The target was a nuclear transport factor 2 family protein from the Terrabacteria group.

Target sequence: MTTEQAMKAALQHYIDGFNAGDAEAILSLFAEHATLEDPVGGPVREGRQAISEFCQRATASGAKLTLVAPITGSHSNAAAMAFIADTVRNGKRVNIQAIDVMTFDDSGKIASMRAYWGPEDLKIL

Starting nanobody, numbered sequentially along the chain: QVQLQESGGGLVQAGGSLRLSCAASGSISSNNMWTWYRQAPGKQREWVATMYPAEITEYASSVEGRFTLSRDNAKNTVYLQMNSLKPEDTAVYYCNLVYGGRKYWGQGTQVTVSS

Co-folded model of the target and the binder:
Amino acid sequence: MTTEQAMKAALQHYIDGFNAGDAEAILSLFAEHATLEDPVGGPVREGRQAISEFCQRATASGAKLTLVAPITGSHSNAAAMAFIADTVRNGKRVNIQAIDVMTFDDSGKIASMRAYWGPEDLKIL
Amino acid sequence: QVQLQESGGGLVQAGGSLRLSCAASGSISSNNMWTWYRQAPGKQREWVATMYPAEITEYASSVEGRFTLSRDNAKNTVYLQMNSLKPEDTAVYYCNLVYGGRKYWGQGTQVTVSS
């Protein structure tokens, strides 16, 4: 069983990992067979290799994540956060407003992550 | 309502190039997301590349630097330029469009890279 505090800490570690450019720290938060869907409606990455490649790309782009509200728990095995991601893609400064929802397995690892952002939530700066 | 048609596949020697096209029929706006996937026989479908609005692109590590996405808005078409092809790139390539809250798939186009 994972606690609300442990789930919130994991989401904070996710942010801290991106901001430090530490792809291995981020990957370590995920369960072996976890899924990652970013954005929702796009490709679903399954398992550690696919998630590792996502983490490597995102940290290599220099993504910086800033919370826009406190991390939010639930009455179950899930927690969520709202943030702005600033990054550089194709030589362009990109700002994405997103909400990540994560579920956790009994060991406290992320079992699934879904990032909500649509066409209007992505802006070129 | 929207139908996708891939084209441009074929047989090519290793080191060669191909350009895949995915054309959408019907009226679509620029607020869309295009993704190429590929599937080799006996393997799971693999993500290749995604084009987000405003031509922001993202590539799988196995193809980055070799494959390039582009689009022609007047033709409602996205292109995948594939350079420095390897036998490992042999697969059926599928185009996916996410538009208006719906997903659309093409039928796929075969790419075969011989050594």

All structures and outcomes were computed rather than measured, with the effect of each sequence change inferred from a prediction of the complex.

Upon the replacement Pro53Ala in the binder's CDR2, the complex was predicted to form more readily. Alanine rested against target Pro119, as proline had. Nearby, binder Ile56 gained a contact with target Leu122, while the backbone of binder Ala54 lost its hydrogen bond to target Lys92. Removing the proline ring may have let the loop settle more comfortably. This variant became the parent, the design on which further replacements were made.

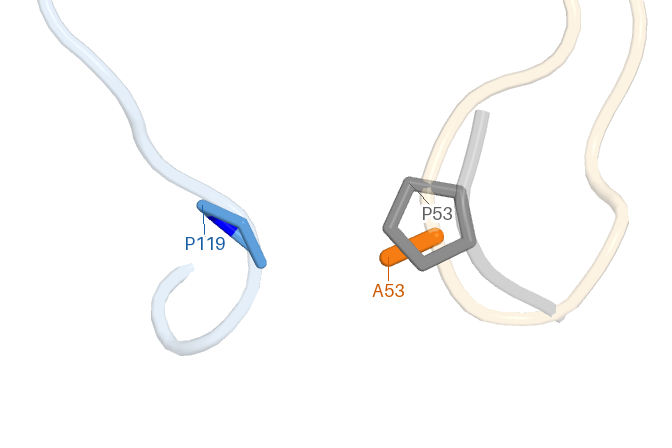
Pro53Ala is shown beside target Pro119, with the old side chain gray, the new one orange and the target's residues blue. In every panel, a dashed line is a polar contact in that particular model; the text goes by what most predictions agree on, which may be fewer bonds.

Predicted binding after Tyr52Ile, also in CDR2, was reduced. Tyrosine had lain against target Pro39 and Trp117, but isoleucine reached only the tryptophan. Binder Trp47, Ala53 and Ile56 also lost contacts, and new salt bridges from binder Glu55 to target Lys92 and from binder Glu58 to target Arg89 did not compensate. Aromatic faces pair well with proline rings, which probably gave tyrosine its advantage.

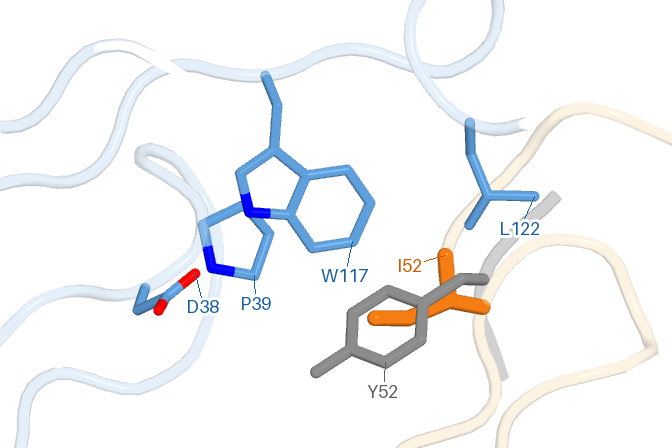
Tyr52Ile is shown with target Asp38, Pro39, Trp117 and Leu122.

The CDR2 replacement Glu55Ser amounted to a roughly neutral change in modelled binding. Both glutamate and serine only grazed target Asn90, so the negative charge appeared to contribute little at this position. The parent was kept.

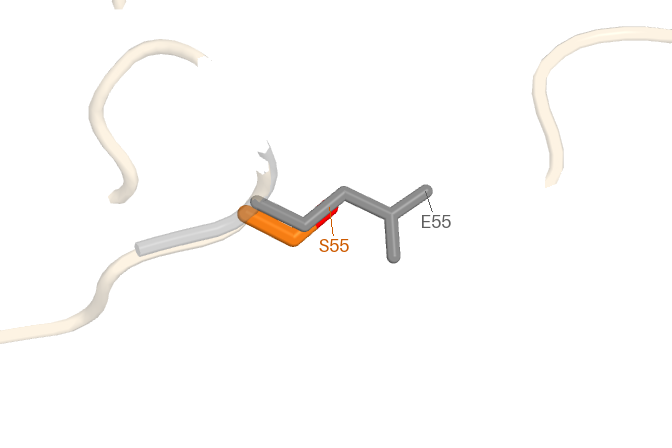
Glu55Ser is shown with no target residue near enough to be drawn.

With Glu58Trp in CDR2, the nanobody was predicted to bind far more loosely than the parent. Glutamate had formed salt bridges with target Arg45 and Arg57, whereas the tryptophan variant could not be placed reliably on the target. A bulky, uncharged ring was evidently a poor substitute for a carboxylate among these arginines.

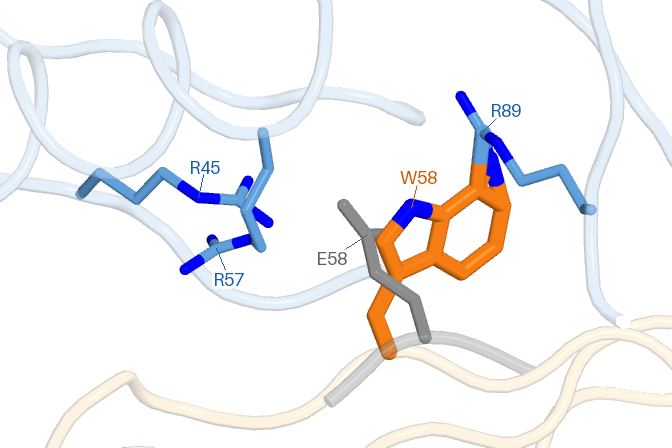
Glu58Trp is shown with target Arg45, Arg57 and Arg89.

Upon the paired CDR2 replacements Tyr52Arg and Thr57Ser, the modelled complex formed far less readily. In the parent, Tyr52 had covered target Pro39 and Trp117, and Thr57 had hydrogen-bonded to target Asn90 through its backbone and side chain. The variant had no dependable binding geometry. Since serine retains a hydroxyl, placing a charge against the nonpolar rings seemed the likelier cause, but the two effects could not be separated.

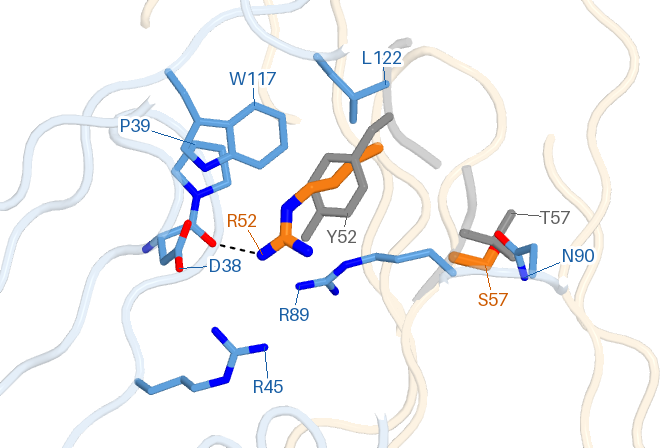
Tyr52Arg and Thr57Ser are shown with target Asp38, Pro39, Arg45, Arg89, Asn90, Trp117 and Leu122.

Computed binding after Ile56Tyr in CDR2 was greatly reduced. Isoleucine had nestled among Arg89, Val94, Leu122 and Ile124 on the target's strands. Tyrosine still touched Arg89 and Leu122 but lost Val94 and Ile124. This largely aliphatic patch probably matched a compact, branched side chain better than a long, flat ring with a polar tip.

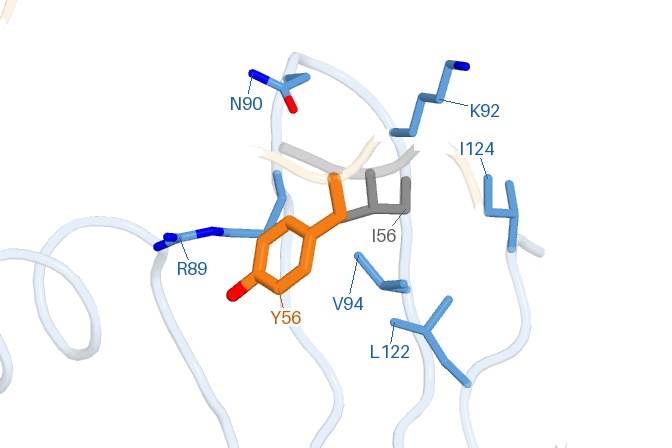
Ile56Tyr is shown with target Arg89, Asn90, Lys92, Val94, Leu122 and Ile124.

Val98Lys, in CDR3, represented a large downgrade in predicted binding. Valine had scarcely met target Gly41, while lysine hydrogen-bonded to its backbone. Binder Ala54 also regained its bond to target Lys92, and binder Glu64 formed a salt bridge with target Arg57. However, binder Met33, Trp47 and Ile56 lost their contacts with target Pro39, Arg57 and Val94, respectively. The added polar interactions apparently came at the expense of more valuable packing.

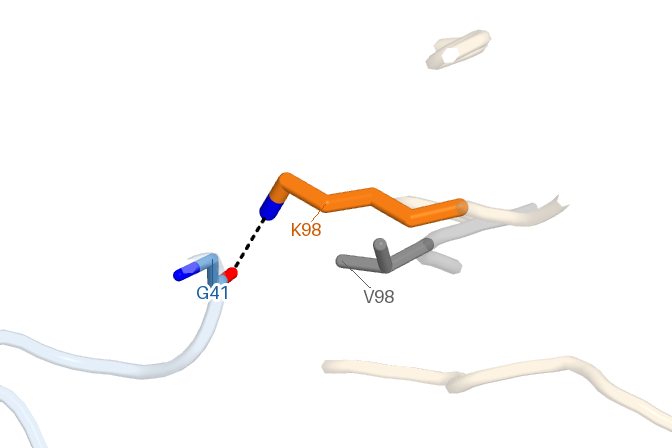
Val98Lys is shown with target Gly41.

Carrying Lys103Leu in CDR3, the nanobody was expected to hold the target more loosely than the parent did. Lysine had lain against target Gly41, which leucine hardly reached. With no side chain there for leucine to bury itself against, the reach and flexibility of lysine may have mattered more than hydrophobicity.

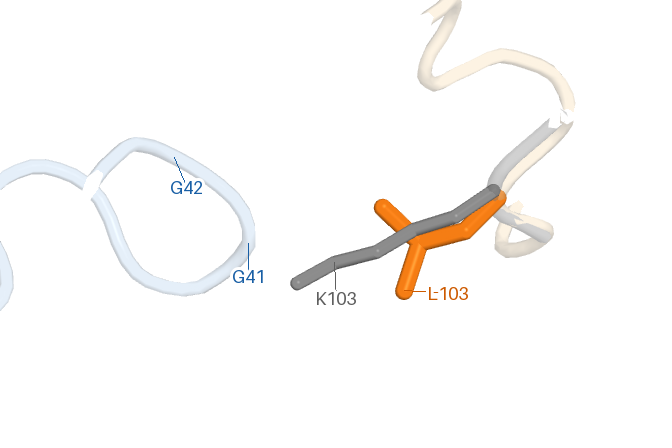
Lys103Leu is shown with target Gly41 and Gly42.

When Asn31Leu in CDR1 was combined with Thr57Arg in CDR2, the complex was predicted to form less readily. Leucine touched target Pro119 just as asparagine had. Arginine preserved the backbone hydrogen bond to target Asn90 but lost the one made by the threonine side chain. That loss offered a plausible explanation, although neither replacement was tested alone.

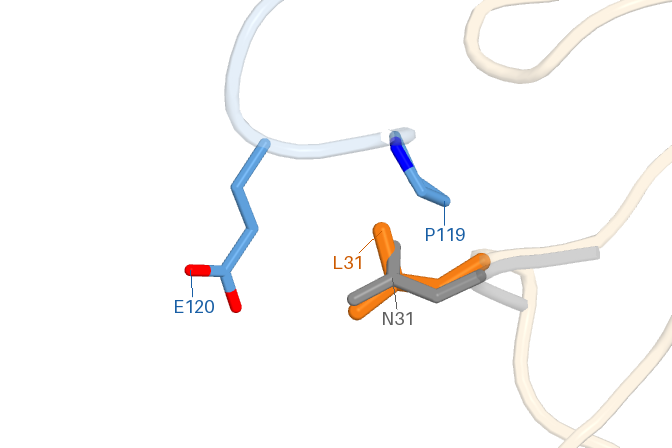
Asn31Leu is shown with target Pro119 and Glu120.

Modelled binding after Ala54Leu in CDR2 was improved. Alanine had touched only target Ile124, whereas leucine kept that contact and extended to Lys123. The larger side chain probably buried more nonpolar surface along this strand, where even a lysine offers a stretch of hydrocarbon. This variant, carrying Ala53 and Leu54, became the parent.

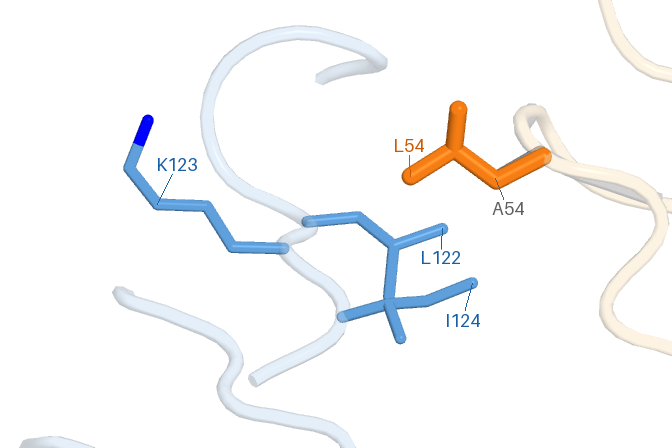
Ala54Leu is shown with target Leu122, Lys123 and Ile124.

Together, Glu58Arg and Tyr59Gln in CDR2 amounted to a severe setback for computed binding. In this parent, Glu58 had leaned on target Arg57 and formed a salt bridge with it, while Tyr59 had only brushed the same residue. No convincing arrangement of the complex emerged for the variant. Reversing the charge at position 58 would set arginine against arginine, making repulsion the likely cause, though the replacements were made jointly.

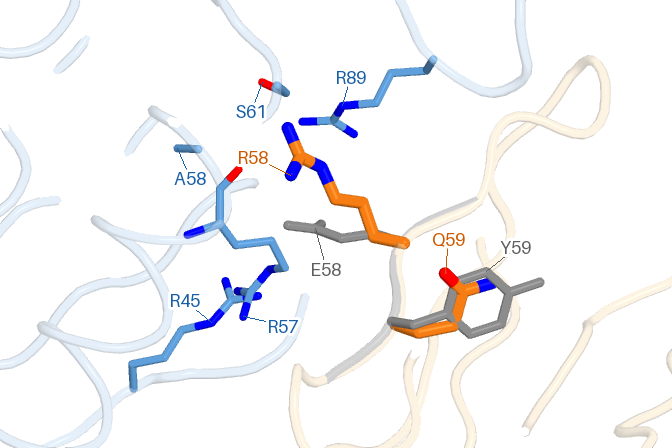
Glu58Arg and Tyr59Gln are shown with target Arg45, Arg57, Ala58, Ser61 and Arg89, the variant being overlaid on the parent's pose.

With Asn31Ile in CDR1 and Ile56Phe in CDR2, the nanobody was predicted to bind more loosely. Position 31 stayed against target Pro119. Phenylalanine kept the contacts that Ile56 made in this parent, with target Arg89, Val94 and Ile124, and added Asn90, Lys92 and Leu122. Elsewhere, binder Met33 gained target Gly41, while framework Tyr37 lost target Pro43. The broader contacts did not explain the decline. The ring may have shifted the binder, but Ile31 could also have been responsible.

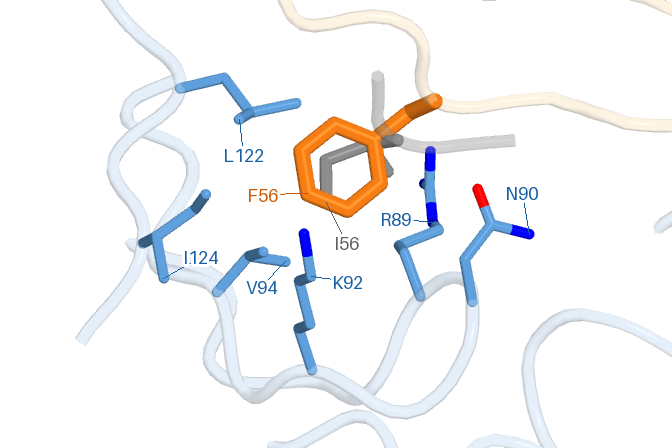
Ile56Phe is shown with target Arg89, Asn90, Lys92, Val94, Leu122 and Ile124.

Upon Ala53Gly in CDR2, the computed complex formed much less readily. Alanine had sat against target Pro119, but glycine made no lasting contact, and neighboring binder Leu54 lost its hold on target Ile124. Taken with the earlier proline replacement, this suggested that a methyl group struck a useful balance, providing contact without the constraint of proline or the floppiness of glycine.

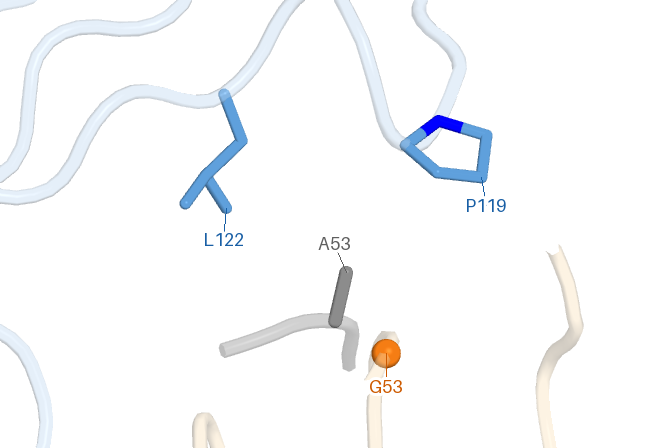
Ala53Gly is shown with target Pro119 and Leu122.

Predicted binding after Asn31Met in CDR1 and Tyr59Gln in CDR2 was improved. Methionine kept the contact with target Pro119 and also reached Glu120, which asparagine, leucine and isoleucine had not done. Glutamine, like tyrosine, only skimmed target Arg57. The long, flexible methionine was a plausible source of the gain, but credit belonged to the pair. The presence of Gln59 here also strengthened the case against Arg58 in the earlier pairing. Both replacements passed into the new parent.

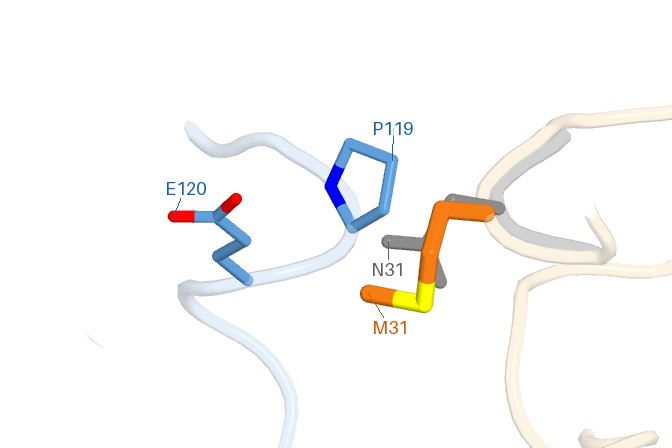
Asn31Met is shown with target Pro119 and Glu120.

Leu54Gly in CDR2 represented a major loss of expected binding. Leucine had lain along target Lys123 and Ile124, whereas glycine kept no stable contact, and binder Ala53 came away from target Pro119. The preference at position 54 thus ran from glycine through alanine to leucine, consistent with a benefit from nonpolar bulk. As at position 53, glycine seemed to unsettle its neighbor too.

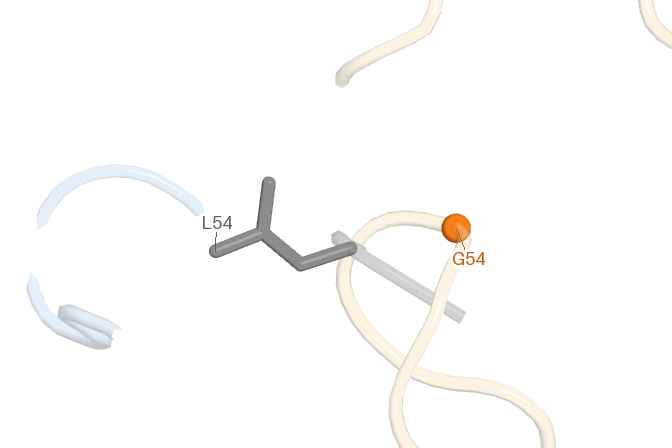
Leu54Gly is shown with the parent overlaid on the variant's pose and no target residue near enough to be drawn.

Bearing Ile56Pro in CDR2, the nanobody was predicted to bind far more weakly than the parent. Isoleucine had fitted against target Arg89, Val94, Leu122 and Ile124, but with proline the complex could not be modelled with any assurance. Proline probably both fell short of this patch and distorted the backbone next to binder Thr57.

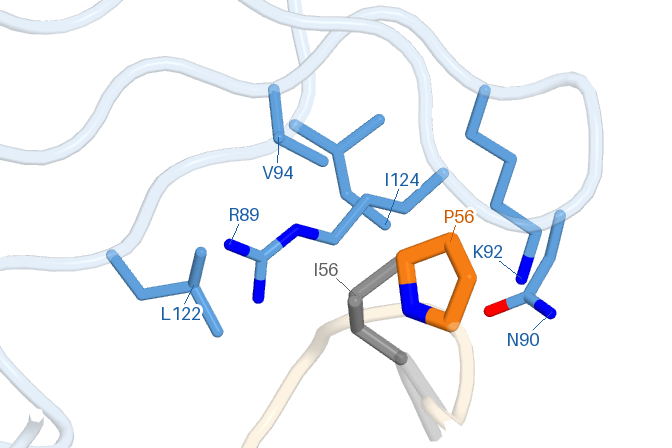
Ile56Pro is shown with target Arg89, Asn90, Lys92, Val94, Leu122 and Ile124, the variant being overlaid on the parent's pose.

The best design overall carried Asn31Met, Pro53Ala, Ala54Leu and Tyr59Gln. It was predicted to bind far better than the starting nanobody, and its interface was modelled with confidence.

Final sequence: QVQLQESGGGLVQAGGSLRLSCAASGSISSMNMWTWYRQAPGKQREWVATMYALEITEQASSVEGRFTLSRDNAKNTVYLQMNSLKPEDTAVYYCNLVYGGRKYWGQGTQVTVSS

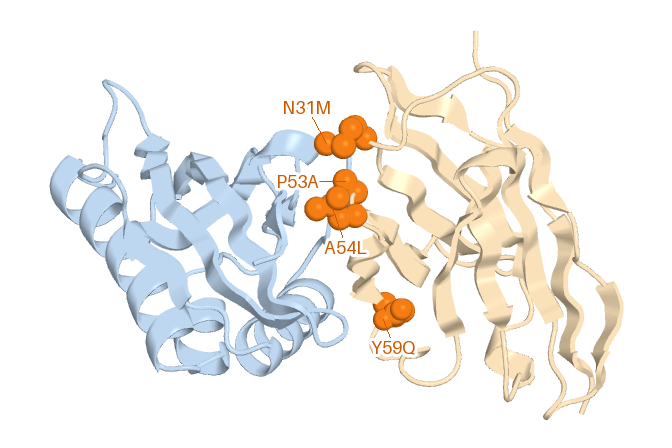
The whole final complex is shown with the target pale blue, the binder pale orange and the side chains that differ from the start as orange spheres.

For this target, the predictions favored an interface carried mainly by the binder's CDR2. They called for tyrosine at position 52 against target Pro39 and Trp117, a small alanine at 53 against Pro119, leucine at 54 along Lys123 and Ile124, and a branched isoleucine at 56 among Arg89, Val94, Leu122 and Ile124. Beside this packing, they favored threonine at 57 for hydrogen bonding to target Asn90, and glutamate at 58, which in the final model formed salt bridges with target Arg57 and Arg89.

At the margins, the preferred binder had Met31 reaching target Pro119 and Glu120, a choice supported only together with Gln59, and kept Val98 and Lys103 near target Gly41. Position 55 tolerated serine. Other binder residues contributed contacts but were never varied: Met33, Tyr37 and Trp47 met the target loop from Pro39 to Pro43, and framework Ser61 hydrogen-bonded to target Glu53 in the final model.

The predictions argued against glycine at binder positions 53 and 54, tyrosine or proline at 56, tryptophan at 58, isoleucine at 52, lysine at 98 and leucine at 103. Arginine at 52, 57 or 58 and phenylalanine at 56 were also suspect, though tested only in pairs. Added contacts were no guarantee of stronger predicted binding, particularly when existing packing was lost in exchange.